# An antibody interface on a DUF1876 domain

An aspartate projects from a helix of the DUF1876 domain-containing protein of Geodermatophilaceae, toward the heavy chain of a designed antibody Fv. The site studied here follows that helix into the loop beyond it. All structures and binding effects described below come from computation rather than measurement.

Target sequence: MDATKNWTVTIEISEHDGHTRAVAKLHTGKNDEIAGLGFARLNPVDKDVPDIGDEIAAARALSDLSRRLLGTATDDIEQNSGAPAHLVM

Starting Fv: VH: EVQLVESGGGLVQPGGSLRLSCAASGYDILLSSLHWVRQAPGKGLEWVARVKTYNGIASYNQKFKGRFTLSVDNSKNTAYLQMNSLRAEDTAVYYCARGLALWWGQGTLVTVSS VL: DIQMTQSPSSLSASVGDRVTITCRSSQSLLNSNGKDHLHWYQQKPGKAPKLLIYTATKLESGVPSRFSGSGSGTDFTLTISSLQPEDFATYFCSQTGKGSLTFGQGTKVEIK

The predicted pose of the binder on its target:
């Protein structure tokens, strides 16, 4: 069997008065864990459908986490190569 | 185009505080580390600090321990250098620089004088 | 801590001259990939430093070919093969291999 690595992302969601906050944490087994944050504010017509806020906040938290993970990778590439990174994002 | 623009420099009395800004454009500031480097008038370059913008972990030149703090505001694509307990010898142009110092800002002058 | 020592502190030369600046580090800058984490910058009065050479020998985009870098480990050289009037500046070496930046004290190049 081929070896696989497993990483886990946990998302903690809190809701208060139509405001939703999500924290997405990446767990790789290393000490330098990173997390992304996402926020949503529901329109008044959507206040009785809290899943919408949860979905939006979680998506934004995952997007933020992805950007921070890419930052880690970019920094590691520069440290390994000694060369400036010319990434176009 | 990648640009870094420093601001917030000025004249301050000894013992005072000042917050410098480094606004990034043309790239996501969370992409890599950001450094602050200073240059006193007529002197060489001196590394001040580094922040890993993507996780907020900072390291400092021991010379500035306890007086200077880096932070990042992702929503403004901006990093900050908070300078406290300023001394006359902190007078310098302060630059921010991305990554391995490929891109530098224009610098902002801090003058600490009575 | 890594110390970076440049030589000379200043020099005067004529347009067309070959100019050589040296940089010595207190520790080897060669990493496990065979790359030296040593860079050269040019700084003109009132301006931020500009990257010229990275990883000891690689010319940054847009930098004239009269600039070249050599050396490895602890001893490095920046060479300007034919000095031009726009090359009047201060030159710095730096290291980036330990998560911080350390700079040489600078070499001021004056044109006669």

Residues are numbered sequentially along each chain, not by an antibody scheme. In the starting design the aspartate, target D75, forms hydrogen bonds with heavy-chain S33 and Y54 and a salt bridge with heavy-chain R50. Heavy-chain D28 pairs with target R67, while CDR-H3 and the light chain gather around target E78 to P84. Each variant is built on the current lead, initially the starting design, and compared with it.

## The loop proline and the helix face

The heavy-chain L102I variant's predicted affinity for the target is essentially maintained. Leucine and isoleucine both rest against target P84, which suggests that the proline ring accepts either shape of aliphatic neighbour. The substitution is not retained.

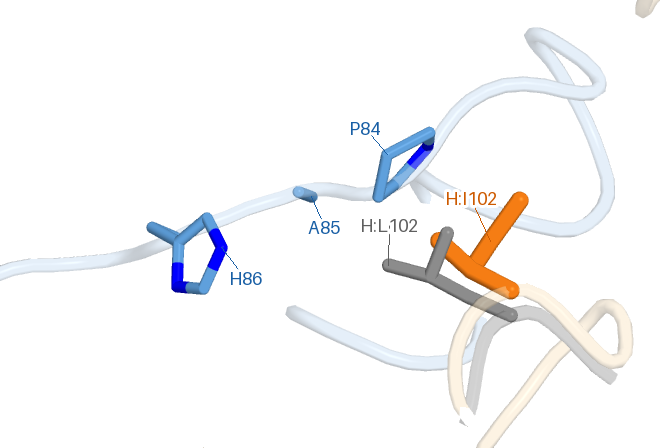
Heavy-chain L102I beside target P84, A85 and H86, with the old side chain in gray, the new one in orange and target residues in blue. Only one of the repeated predictions is pictured each time, with dashes for its possible hydrogen bonds; some don't hold up in repeat predictions, and the text doesn't count them.

The predicted effect of heavy-chain Y54N on binding, judged against the current lead, is a large reduction. The tyrosine lies across target R68, G71, T72 and D75, with a hydrogen bond to D75 and a backbone-mediated one to R68. With asparagine, the complex cannot be modelled reliably. Glycine leaves an open patch on a helix that suits a flat ring, and a short amide probably cannot cover it.

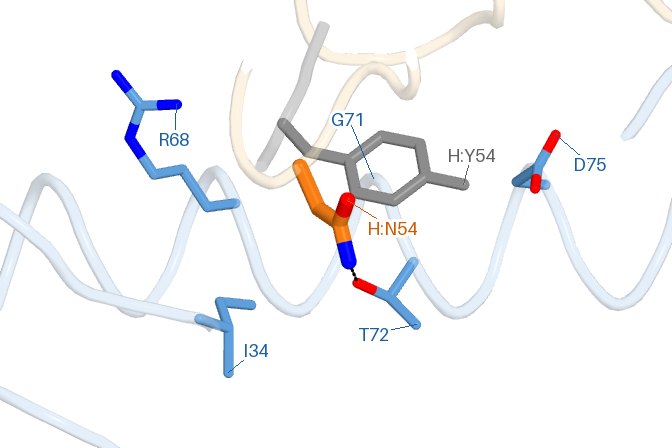
Heavy-chain Y54N with target R68, G71, T72 and D75.

Heavy-chain S32G is predicted to strengthen the interaction with the target. The serine only grazes target E78, whereas the glycine lightly brushes G71, T74 and D75, and neighbouring heavy-chain S33 gains a backbone hydrogen bond to D75. Removing the side chain may let CDR-H1 settle closer to the helix. This variant becomes the current lead.

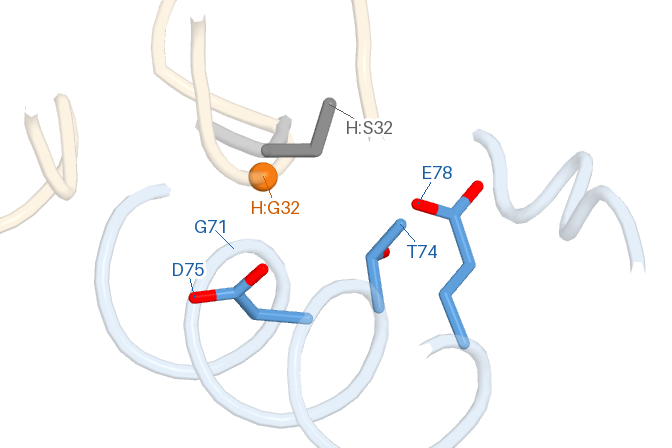
Heavy-chain S32G with target G71, T74, D75 and E78.

## The heavy chain around target D75

For heavy-chain S33E, the computed result is much weaker binding. The serine holds target D75 through both its hydroxyl and its backbone, while the glutamate variant has no dependable bound structure. A longer, negatively charged side chain would be expected both to crowd the aspartate and to repel it.

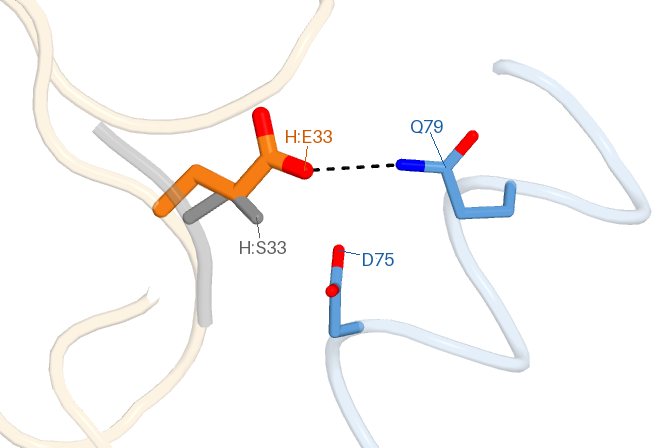
Heavy-chain S33E with target D75 and Q79.

In this model, heavy-chain D28F/S33G/L100F appears to leave the binder far worse at binding the target. The substitutions remove the carboxylate paired with target R67, the hydroxyl bonded to D75, and the leucine lying against E78 and G82. No trustworthy arrangement of the complex emerges, and the loss cannot be assigned to any one of the three.

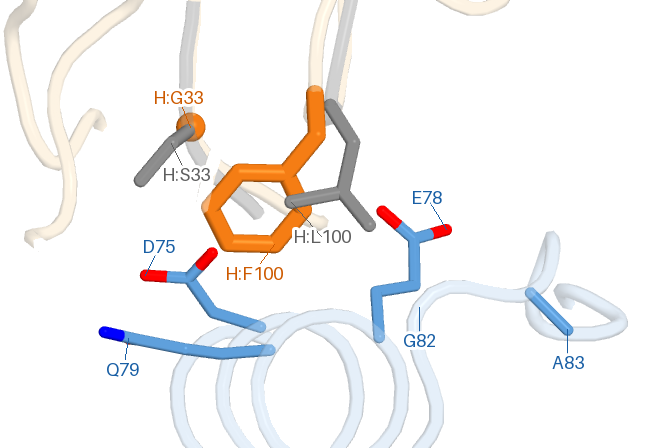
Heavy-chain L100F and S33G with target D75, E78, Q79, G82 and A83.

The heavy-chain S33E/Y54F/I57T variant's predicted affinity falls sharply, and its position on the target is uncertain. Heavy-chain I57 had no consistent contact, but the other two substitutions each remove a hydroxyl that bonds to target D75. Since S33E is highly damaging alone, this variant does not reveal whether phenylalanine could stand in for the tyrosine.

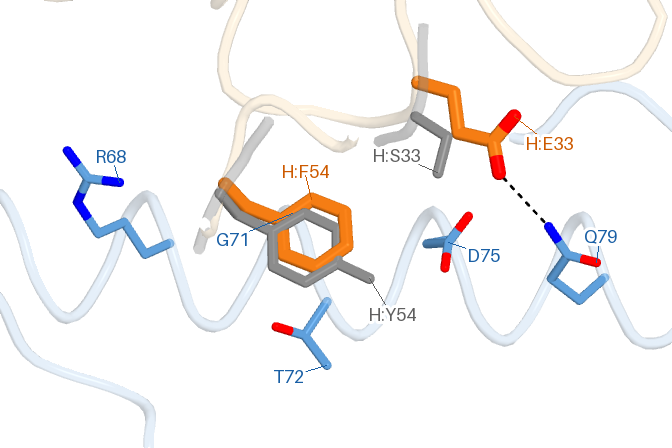
Heavy-chain Y54F and S33E with target R68, G71, T72, D75 and Q79.

The modelled effect of heavy-chain L31D/L100V with light-chain E60Q is roughly neutral. Heavy-chain position 31 trades packing on target L70 for a hydrogen bond and packing with T74, and position 100 shifts from E78 and G82 to P84. Light-chain position 60 has no persistent contact in either form. Heavy-chain R98 gains a salt bridge with target E78, but heavy-chain S33 loses its backbone bond to D75, and heavy-chain N74 loses a hydrogen bond to R67. Gains and losses plausibly cancel, and the current lead stands.

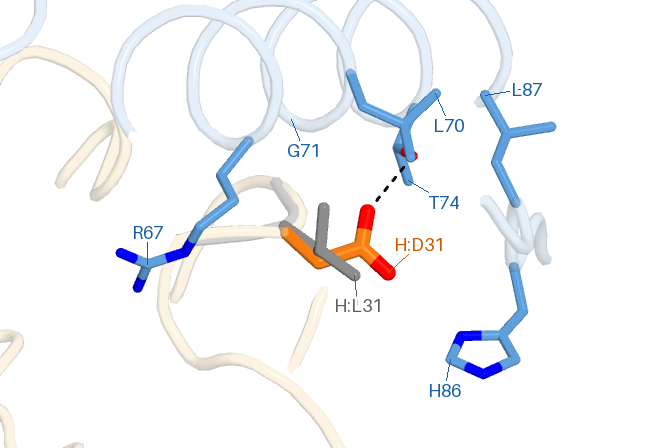
Heavy-chain L31D with target R67, L70, G71, T74, H86 and L87.

Heavy-chain S33Y is predicted to weaken the interaction greatly. Tyrosine keeps a hydroxyl but carries it on a bulky ring, and the serine's hydrogen bonds to target D75 give way to a complex that cannot be placed with confidence. Taken with S33E, this suggests that the position has little spare room, whatever the charge.

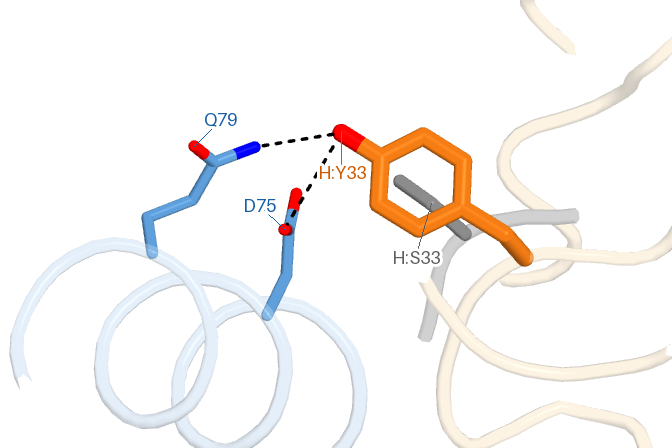
Heavy-chain S33Y with target D75 and Q79.

Computation gives much weaker binding for heavy-chain L31Y/Y54N with light-chain T96H, and no reliable bound structure. In the current lead, heavy-chain L31 meets target L70, heavy-chain Y54 spans the helix face, and light-chain T96 just reaches Q79. Y54N alone produces a loss of this order, so little can be concluded about the other two substitutions.

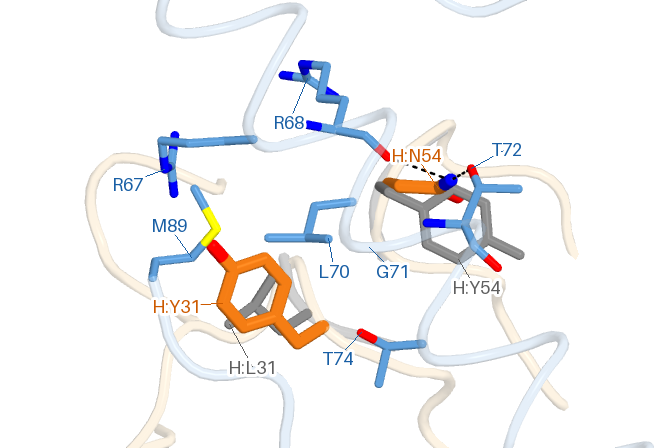
Heavy-chain Y54N and L31Y with target R67, R68, L70, G71, T72 and T74.

## The helix end and its flanks

In this model, light-chain K35N appears to leave the binder no better or worse at binding. The lysine makes only glancing contact with target S81. The asparagine sits against that residue and hydrogen-bonds to its backbone, while light-chain H37 gains packing on Q79. The added contacts bring no evident advantage, and the lysine stays.

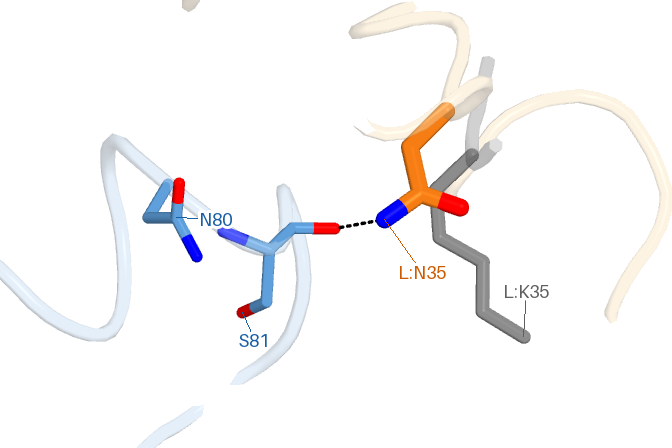
Light-chain K35N with target N80 and S81.

Predicted affinity increases for heavy-chain L31Q with light-chain Y54R/K98T. The glutamine exchanges the leucine's contact with target L70 for a hydrogen bond to T74. The arginine lies against A83 and P84, as the tyrosine did, and light-chain position 98 has no stable contact before or after. Heavy-chain N74 loses its hydrogen bond to target R67, and light-chain H37 its packing on G82. The new bond to T74 may help, but the L31D-containing variant made one without a net gain, and no substitution here is isolated. All three pass into the current lead.

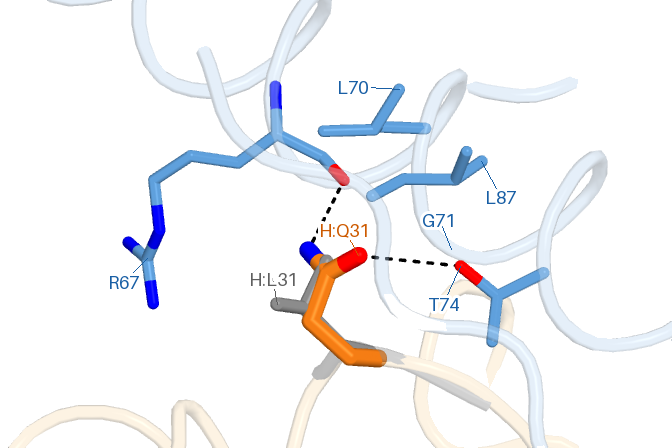
Heavy-chain L31Q with target R67, L70, G71, T74 and L87.

The computed effect of light-chain G97L on binding is an improvement. The glycine has no lasting contact, whereas the leucine makes a backbone hydrogen bond to target Q79. Light-chain N31 also gains a bond to the Q79 backbone, light-chain H37 packs against Q79, and light-chain N33 exchanges its bond to the N80 backbone for packing on that residue. Because the leucine's own bond uses its backbone, it may act by steadying CDR-L3 in a shape that fits the helix end. The substitution is carried forward.

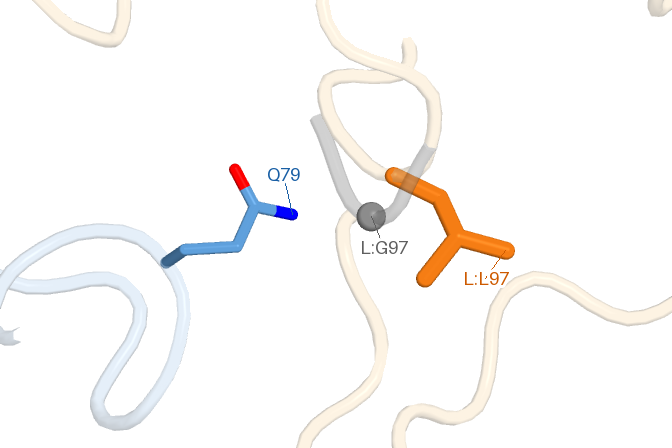
Light-chain G97L with target Q79.

## The heavy chain along helix and loop

Heavy-chain Y54E is expected to weaken the interaction severely. The glutamate keeps the backbone-mediated bond to target R68 and still lies along R68, G71 and T72. However, it loses the tyrosine's packing and hydrogen bond with D75 and places a negative charge beside it. Repulsion probably contributes, although the similar result with uncharged asparagine suggests that losing the phenolic side chain is costly in itself.

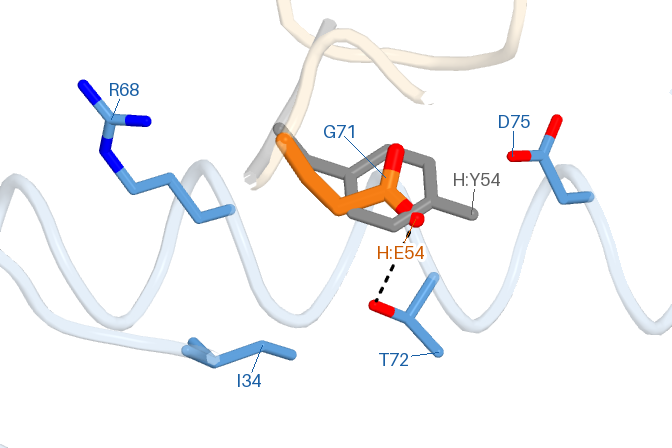
Heavy-chain Y54E with target R68, G71, T72 and D75.

The computed outcome for heavy-chain L102D with light-chain K35N/E60Q is weaker binding. The aspartate still adjoins target P84, the asparagine swaps packing on S81 for a bond to its backbone, and light-chain position 60 remains out of steady contact. Heavy-chain L100 gains packing on target A83, but heavy-chain W103 loses P84, light-chain N31 its bond to Q79, and light-chain N33 its packing on N80. Both light-chain substitutions appeared in earlier neutral variants, so a charge against the nonpolar proline is the likeliest cause, though it is not tested alone. The current lead is kept.

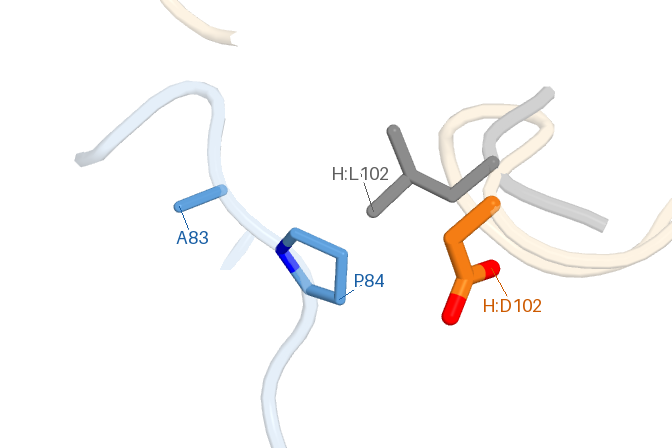
Heavy-chain L102D with target A83 and P84.

In this model, heavy-chain G32S appears to leave the binder worse at binding the target. The glycine skims target G71, T74 and D75, and the restored serine skims D75 and E78. Such faint contacts do not explain the loss, but the result agrees with S32G: glycine is preferred in both backgrounds, and it remains.

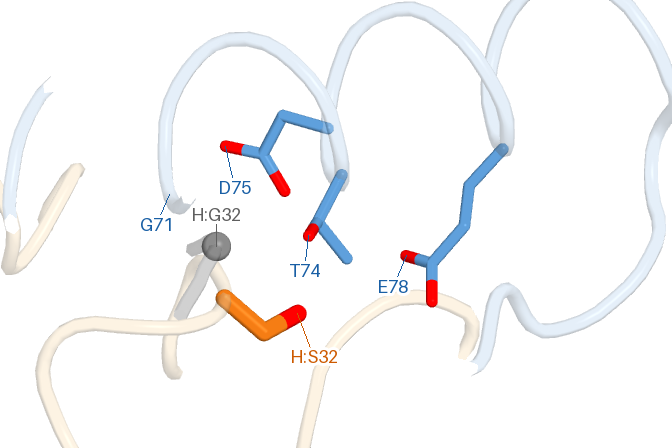
Heavy-chain G32S with target G71, T74, D75 and E78.

## What the target asks of a binder

The best design overall carries heavy-chain L31Q/S32G and light-chain Y54R/G97L/K98T. It is predicted to bind far better than the starting design, with moderate confidence in the modelled interface.

Final Fv: VH: EVQLVESGGGLVQPGGSLRLSCAASGYDILQGSLHWVRQAPGKGLEWVARVKTYNGIASYNQKFKGRFTLSVDNSKNTAYLQMNSLRAEDTAVYYCARGLALWWGQGTLVTVSS VL: DIQMTQSPSSLSASVGDRVTITCRSSQSLLNSNGKDHLHWYQQKPGKAPKLLIRTATKLESGVPSRFSGSGSGTDFTLTISSLQPEDFATYFCSQTLTGSLTFGQGTKVEIK

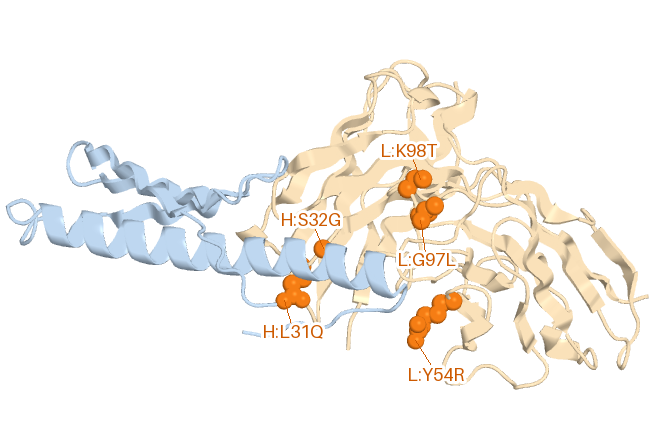
The whole final complex, with the target in pale blue, the binder in pale orange and side chains that differ from the start as orange spheres.

The predictions favor an interface centred on target D75, with a small serine at heavy-chain 33, a tyrosine at heavy-chain 54 covering the helix, and glycine at heavy-chain 32. Heavy-chain R50, D28 and K52 form salt bridges with target D75, R67 and D32 respectively, although none is tested alone. Heavy-chain 31 can accommodate a polar residue, and in the final model its glutamine bonds to the backbone of target L87 instead of T74.

Beyond this centre, the predictions favor leucine over glycine at light-chain 97, with light-chain hydrogen bonds to the backbone of target Q79 and N80. Target P84 is suited by leucine or isoleucine at heavy-chain 102. They argue against acidic side chains at heavy-chain 33 or 54, bulk at 33, a short replacement for the tyrosine at 54 and, less certainly, a negative charge against target P84.